# Reshaping a nanobody against Fumarase D

The starting design is a 117-residue nanobody modelled against a largely helical patch of Fumarase D from Rouxiella. Nothing here is measured: every structure and every effect is a computed prediction.

Target sequence: MSYEEPNALYAEACKLIGDTAFHFAVMGKETNKSEIADFLKSTLREKKESQQSVEKSLLYAIKLLEESFDNESKESKSAFEDKACQKK

Starting nanobody: EVQLVESGGGLVQPGGSLRLSCAASGGTLGMNSVGWFRQAPGKEREFVAAIYKPFGSTAYADSVKGRFTISADNSKNTAYLQMNSLKPEDTAVYYCAKIEGGILKDWGQGTLVTVSS

Modelled complex:
Amino acid sequence: MSYEEPNALYAEACKLIGDTAFHFAVMGKETNKSEIADFLKSTLREKKESQQSVEKSLLYAIKLLEESFDNESKESKSAFEDKACQKK
Amino acid sequence: EVQLVESGGGLVQPGGSLRLSCAASGGTLGMNSVGWFRQAPGKEREFVAAIYKPFGSTAYADSVKGRFTISADNSKNTAYLQMNSLKPEDTAVYYCAKIEGGILKDWGQGTLVTVSS
């Protein structure tokens, strides 16, 4: 049985990551997974403190980034970052 | 695909204020992020300000920080750039663009801001 990708949620999470990378670039900040994850976690905290709804894509983006920190050998991780979060 | 139309430009004295609008048609801005950019004669288009609607965060170029404020009103499908304490160096054509996944899309036609003593 084939595994089905959650394409819509994944795509939205990648858009959030890409927008964060853009934000860092225009601010002259170093762009790396840890800094992007920290920014998104700050955003989550602010939304909860303001009693705003939290989108599933934000939670998923954080999860994807945190999983990349904990995984030792995922070859597709590089492709994910190239395809989803940053274009040159 | 949305179409963005900038408005609110004009001639203003140094120290004055203007509010630019970036209205979307042919679709909705929704939860998209919006950026303002400007291009002075003989210079490259440069970043001015952005609002990242999914985060509720804003960013500003150092040259405008403290003087310009970006905002958005989803109910009016419009983003705004409030420009205060204008300087001659702010003279440029101002453009808005949608930011989606870190890619700039759907640029408007521009609105001219002239700051002249």

Residues are numbered sequentially along each chain, without an antibody numbering scheme.

In the binder's CDR2, Y52 rests against the target's F22 and H23, and A59 meets M27. The binder's P54 touches target L16 and makes a backbone hydrogen bond to K47, while its neighbor F55 lies among target L16, D19, F39 and T43. Framework residue F47 covers the target's V26.

In CDR3, I99 and L104 both lean on the target's F22, and E100 forms a salt bridge with target K15. The backbones of binder G101 and G102 hydrogen-bond to target D19. Each trial makes one or more replacements in the best design so far and is compared with it.

## S57->R + G101->L + L104->Y

In CDR2, S57 only grazes the target's F39. In CDR3, G101 bonds through its backbone to target D19, and L104 touches F22. With all three replaced by larger residues, the design ranks far worse and is set aside.

The model cannot place this variant reliably, so there are no new contacts to read. Crowding is plausible, but no single replacement can be blamed.

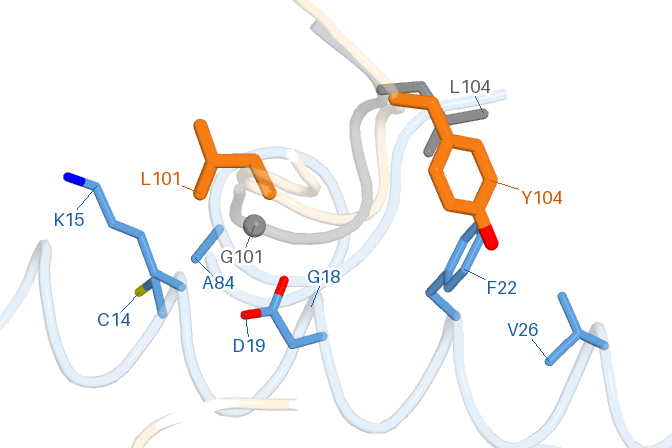
G101->L and L104->Y laid onto the earlier pose near target K15, D19 and F22, with old side chains gray, new ones orange and target residues blue. These views use one predicted model apiece and draw its polar contacts as dashes; the text goes by what most predictions agree on, which may be fewer bonds.

## P54->V

The CDR2 proline touches the target's L16 and hydrogen-bonds to K47 through its backbone. Valine here is predicted to stabilize the complex, and it is carried forward.

V54 keeps both interactions and also reaches the target's E55. Its small, branched side chain probably covers this surface a little more fully, and losing the proline ring may let the loop settle.

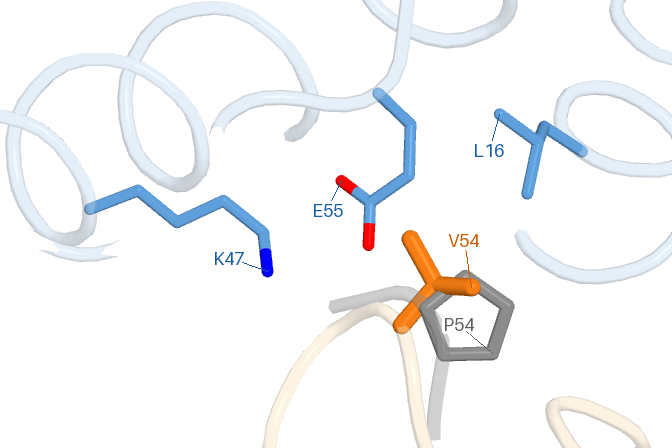
P54->V with target L16, K47 and E55.

## Y52->F + G101->D

Y52 in CDR2 lies against the target's F22 and H23, and G101 in CDR3 offers its backbone to D19. Computed binding goes down sharply when both are replaced, so neither replacement stays.

No dependable binding position emerges. An aspartate at 101 would put negative charge beside the target's acidic D19, which could explain the loss. The cost of removing the tyrosine hydroxyl cannot be separated from that.

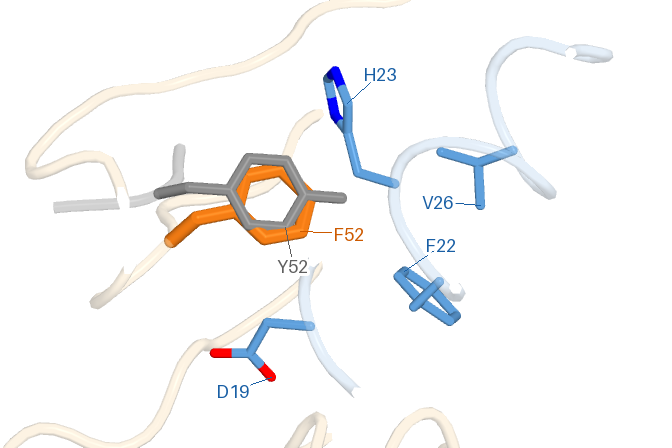
Y52->F with target D19, F22, H23 and V26.

## G101->W

Here G101, with its backbone bond to the target's D19, is replaced alone. The tryptophan variant is predicted to bind far worse, and glycine stays.

Its placement on the target is uncertain. Glycine lets a backbone approach closely and bend in ways other residues resist. Leucine and aspartate at 101 also appear in much poorer designs, suggesting that this loop needs that freedom.

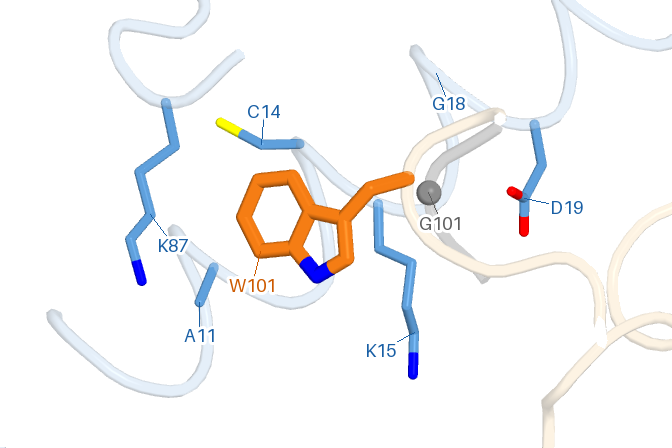
G101->W with target K15, G18 and D19.

## G102->T

The neighboring CDR3 glycine also hydrogen-bonds to the target's D19 through its backbone. With threonine in its place, predicted affinity falls steeply and the variant is dropped.

The model finds no convincing arrangement for the pair. Even a modest side chain may crowd the target helix or bend the loop away from D19.

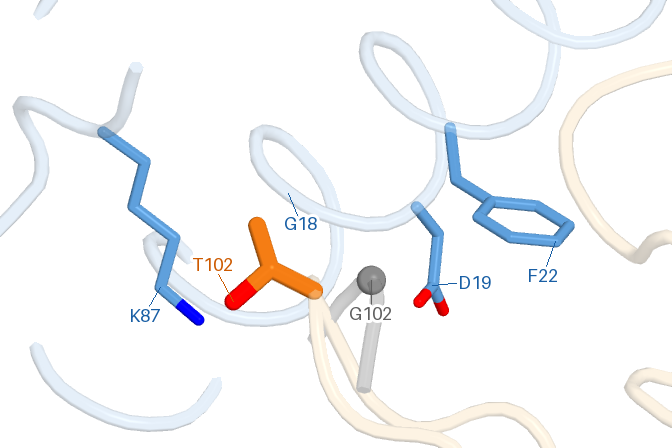
G102->T laid onto the earlier pose, near target G18, D19 and F22.

## S33->T

S33 in CDR1 makes only faint contact with the target's D19. Threonine, which adds a methyl group, ranks worse and is not kept.

T33 does gain a hydrogen bond to D19, so the contacts do not explain the loss. Branching close to the backbone may fit awkwardly here. An extra hydrogen bond does not guarantee a better design.

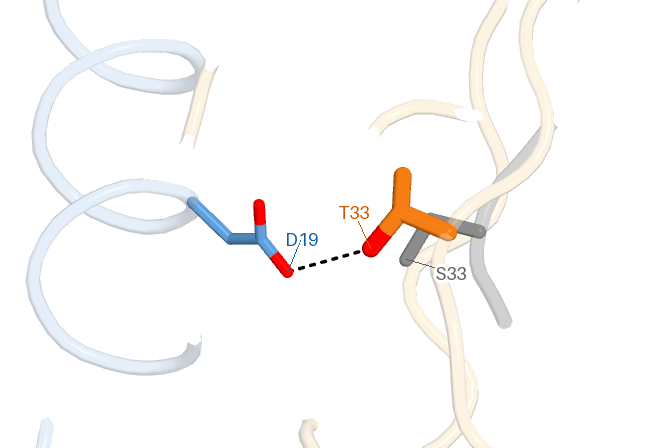
S33->T beside target D19.

## Y52->R

This trial swaps the binder's ring against target F22 and H23 for a long, positively charged chain. The replacement is predicted to destabilize the complex greatly, and tyrosine remains.

The variant has no trustworthy docked position. Although the target's acidic D19 is nearby, arginine probably cannot reproduce the fit of a tyrosine ring against two other rings.

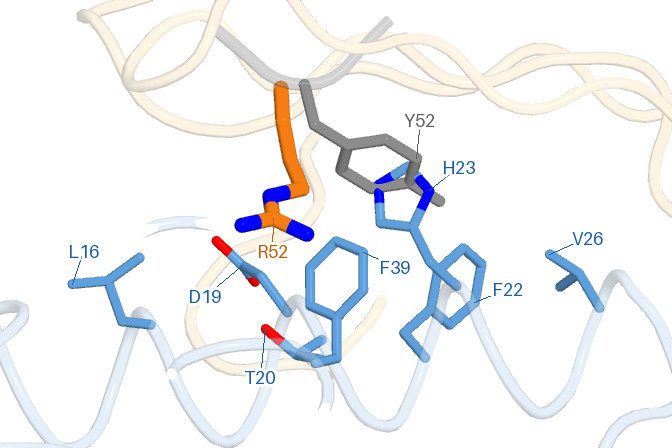
Y52->R with target D19, F22 and H23.

## G102->L

Leucine replaces the CDR3 glycine at 102, one of the backbone partners of target D19. The design ranks far worse, so G102 is retained.

Again the model cannot settle on a placement. Polar threonine and hydrophobic leucine both carry a large penalty, which points to space or backbone shape as the likely constraint.

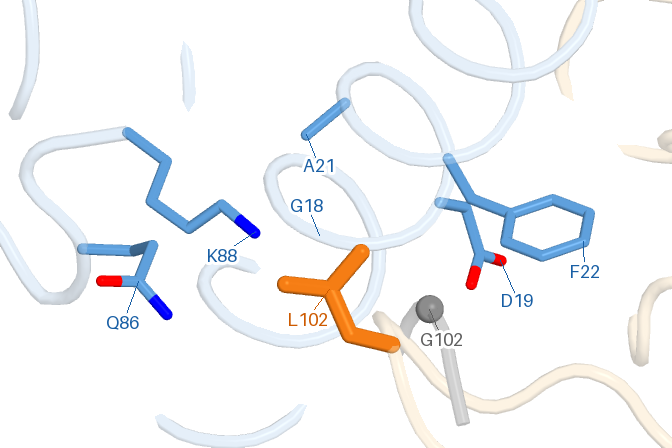
G102->L with target G18, D19 and F22.

## F55->L

In the best design so far, the binder's F55 in CDR2 touches target L16, D19, T20, F39 and L40. Predicted affinity rises with leucine, which joins V54 in the design.

L55 keeps target L16, T20 and F39 but loses D19 and L40, so a shorter contact list can belong to a better design. A smaller, more flexible hydrophobic side chain may sit in this mostly nonpolar hollow with less strain.

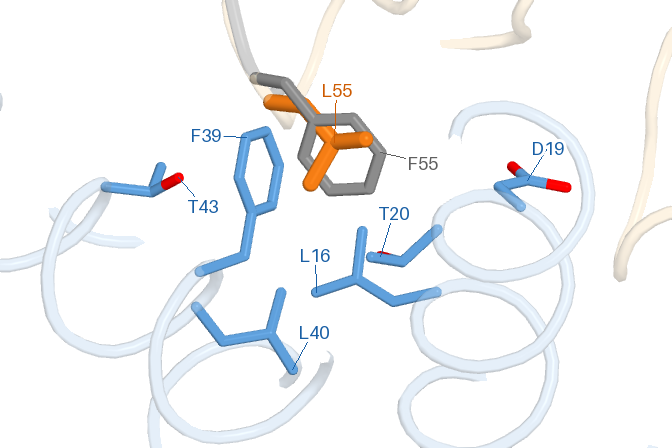
F55->L among target L16, D19, T20, F39 and L40.

## A59->Q + I99->L

A59 in CDR2 touches the target's M27, and I99 in CDR3 touches F22. Together, the replacements are predicted to destabilize the complex, and both are discarded.

Q59 gives up M27, contacts target H23 and V26, and hydrogen-bonds to both the side chain and backbone of H23. L99 keeps F22 and adds D19. These gains do not account for the outcome. Losing M27 or reshaping the contact with F22 could each be costly.

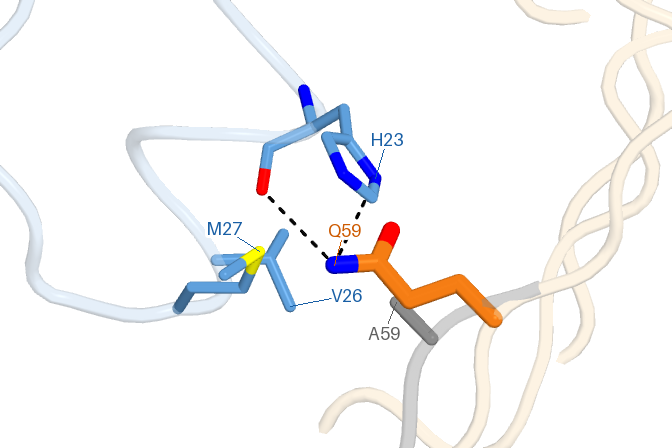
A59->Q with target H23, V26 and M27.

## I99->V

Valine shortens the binder's I99, which leans on target F22, by one carbon. Computed binding goes down, and isoleucine stays.

V99 still touches F22, so the contact list offers no explanation. Isoleucine's shape may simply fill the space beside the ring more snugly.

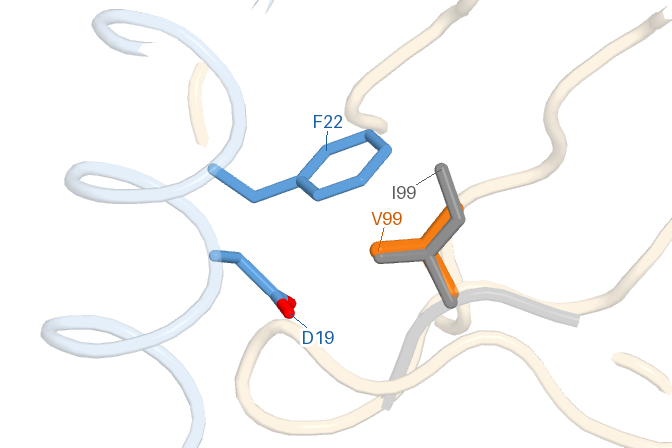
I99->V with target D19 and F22.

## Y52->D

A short acidic side chain replaces the CDR2 tyrosine that spans target F22 and H23. This variant is predicted to bind far worse and goes no further.

Its position on the target is unresolved. Like arginine, aspartate removes the ring, and it also brings negative charge near the target's D19. Poor results with both charges suggest that the site needs an uncharged aromatic surface.

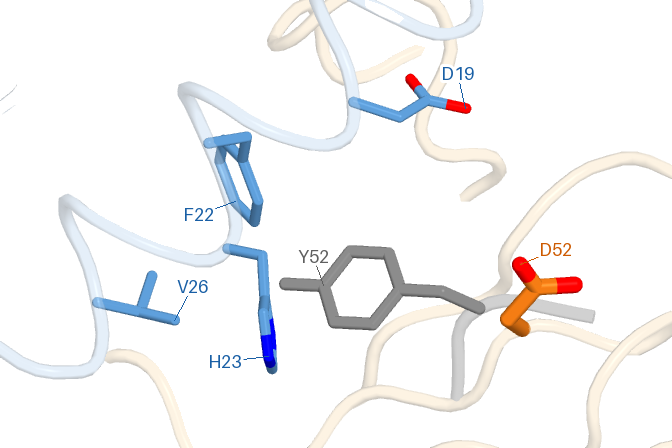
Y52->D laid onto the earlier pose, near target D19, F22 and H23.

## Y52->W

Tryptophan puts a larger ring system where Y52 meets the target's F22 and H23. It ranks worse, though less severely than the charged replacements, and is not adopted.

W52 keeps both contacts and adds target D19. An aromatic side chain seems able to preserve the binding arrangement, while tyrosine's size or hydroxyl probably suits it better.

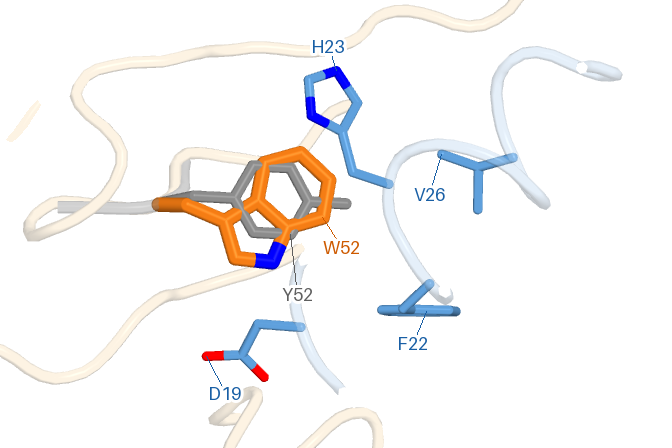
Y52->W with target D19, F22 and H23.

## G101->R + L104->M

Both replacements are in CDR3, where G101 bonds to the target's D19 and L104 rests on F22. Predicted affinity falls a long way, and the best design so far stands.

No reliable complex is modelled, even though arginine could in principle pair with D19. Every variant lacking G101 has fared badly, making its loss the likelier cause. Methionine's own effect is unknown.

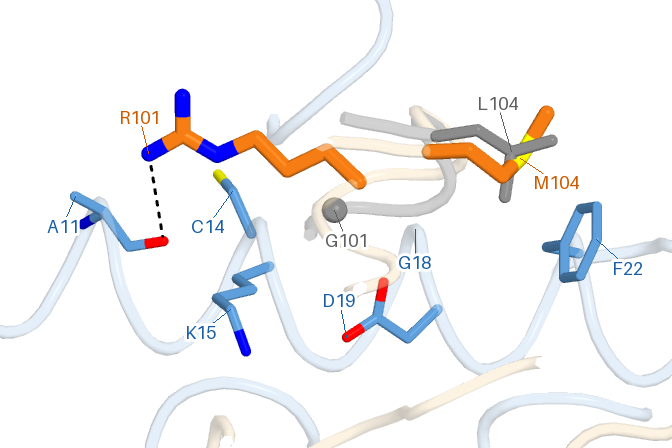
G101->R and L104->M with target K15, D19 and F22.

## Y52->R + I99->N

The binder's Y52 and I99 both touch target F22, and Y52 also meets H23. With polar residues at both positions, the design ranks far worse and is left behind.

The model gives it no credible placement. Stripping nonpolar cover from F22 is a likely cause, but arginine at 52 already does comparable damage alone, so little is learned about asparagine at 99.

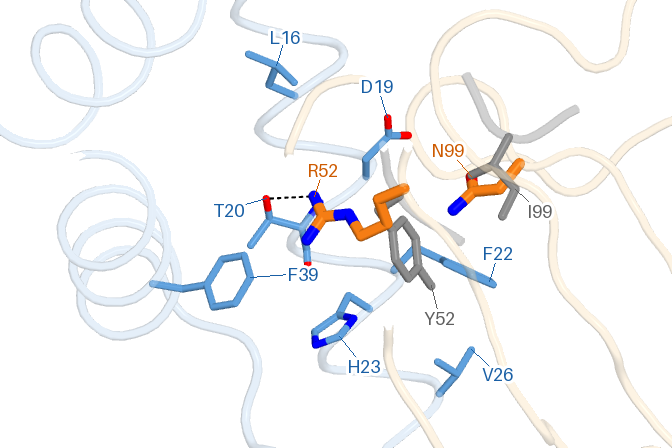
Y52->R and I99->N with target D19, F22 and H23.

## S57->D + E100->D

S57 in CDR2 now brushes the target's H23 and F39, while E100 in CDR3 forms the salt bridge with K15. Computed binding goes up with the two aspartates, and both are carried forward.

D57 sits against target H23 and hydrogen-bonds to it, and the binder's L55 gains contact with H23 too. D100 keeps the salt bridge using a shorter side chain. A better-held histidine is a plausible reason for the gain, as is a less mobile bridge, but the trial cannot divide the credit.

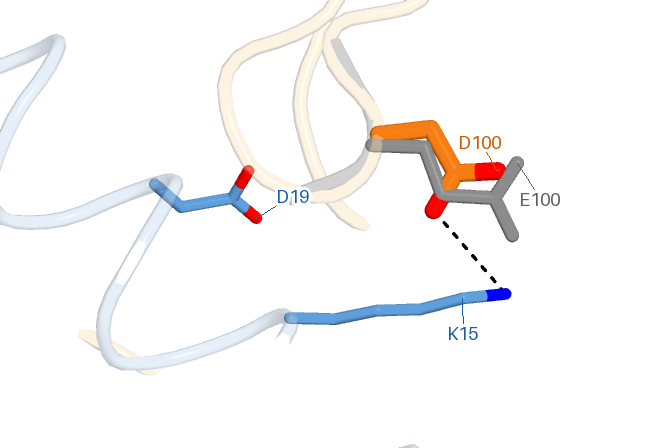
E100->D with target K15 and D19.

## L29->S + M31->I + S33->N

All three positions lie in CDR1. L29 and M31 have no consistent contact with the target, and S33 just reaches D19. The combination is predicted to bind better and becomes the best design so far.

N33 hydrogen-bonds to target D19, while S29 and I31 make no lasting contact. Threonine at 33 also made a bond to D19 yet ranked worse, so the bond alone is an insufficient explanation. Asparagine's longer reach may give better geometry, or the other two replacements may help shape the loop.

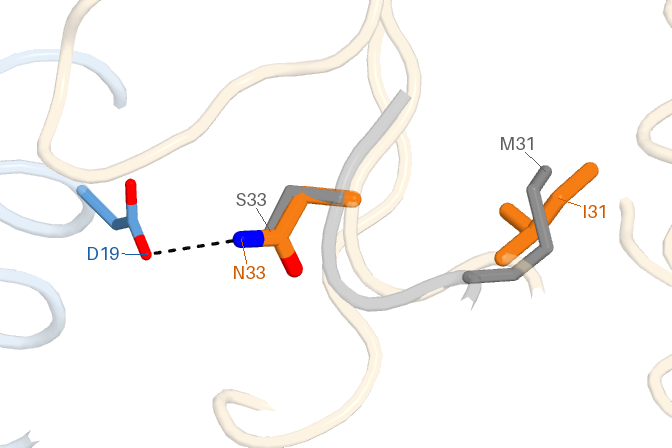
S33->N and M31->I, with target D19.

## G56->S + I99->V + I103->T

Neither G56 in CDR2 nor I103 in CDR3 holds a regular contact with the target, while I99 touches F22. The variant ranks about the same, and none of its replacements is kept.

S56 adds a hydrogen bond to target K47, V99 stays against F22, and T103 makes no persistent contact. Since valine at 99 was unfavorable alone in an earlier design, the other replacements may be offsetting it.

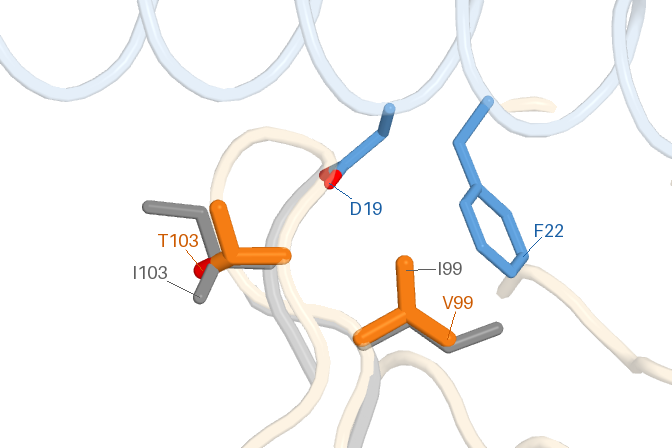
I99->V and I103->T, with target D19 and F22.

## The resulting design

The best design overall carries L29->S + M31->I + S33->N + P54->V + F55->L + S57->D + E100->D. It ranks far better than the start, and its interface is predicted with confidence. In this model, the binder's Y52 also hydrogen-bonds to target H23.

Final nanobody: EVQLVESGGGLVQPGGSLRLSCAASGGTSGINNVGWFRQAPGKEREFVAAIYKVLGDTAYADSVKGRFTISADNSKNTAYLQMNSLKPEDTAVYYCAKIDGGILKDWGQGTLVTVSS

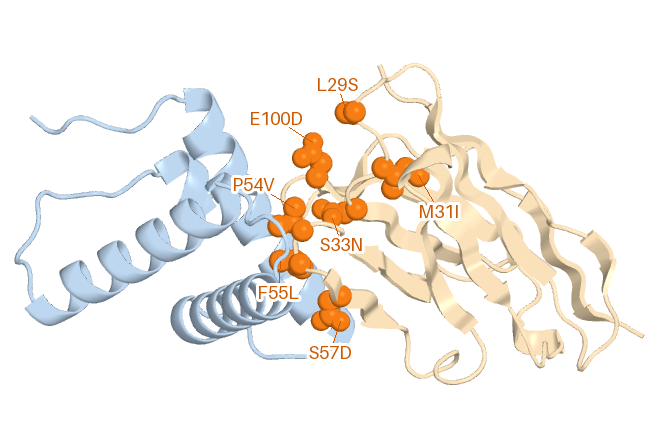
The whole final complex, with the target pale blue, the binder pale orange and side chains that differ from the start as orange spheres.

## What this target wants from a binder

The predictions favor a close backbone approach to the target's D19, with glycine at binder positions 101 and 102. Around target F22 and H23, they favor tyrosine at 52 and isoleucine at 99. The binder's L104, F47 and A59 complete the nonpolar cover over target F22, V26 and M27, though none is tested alone.

Near the target's L16 and F39, the models prefer moderately sized hydrophobic side chains, namely V54 and L55, with the backbone of 54 bonded to target K47. Short polar residues accompany the remaining gains: binder D57 at target H23, D100 at K15 and N33 at D19. These are supported only as parts of combinations.

The predictions argue most strongly against any side chain at 101 or 102 and against charge at 52. Tryptophan at 52, threonine at 33 and a lone valine at 99 carry smaller penalties. Added contacts are not enough by themselves, and the favored designs seem to be those whose side chains fit the space available.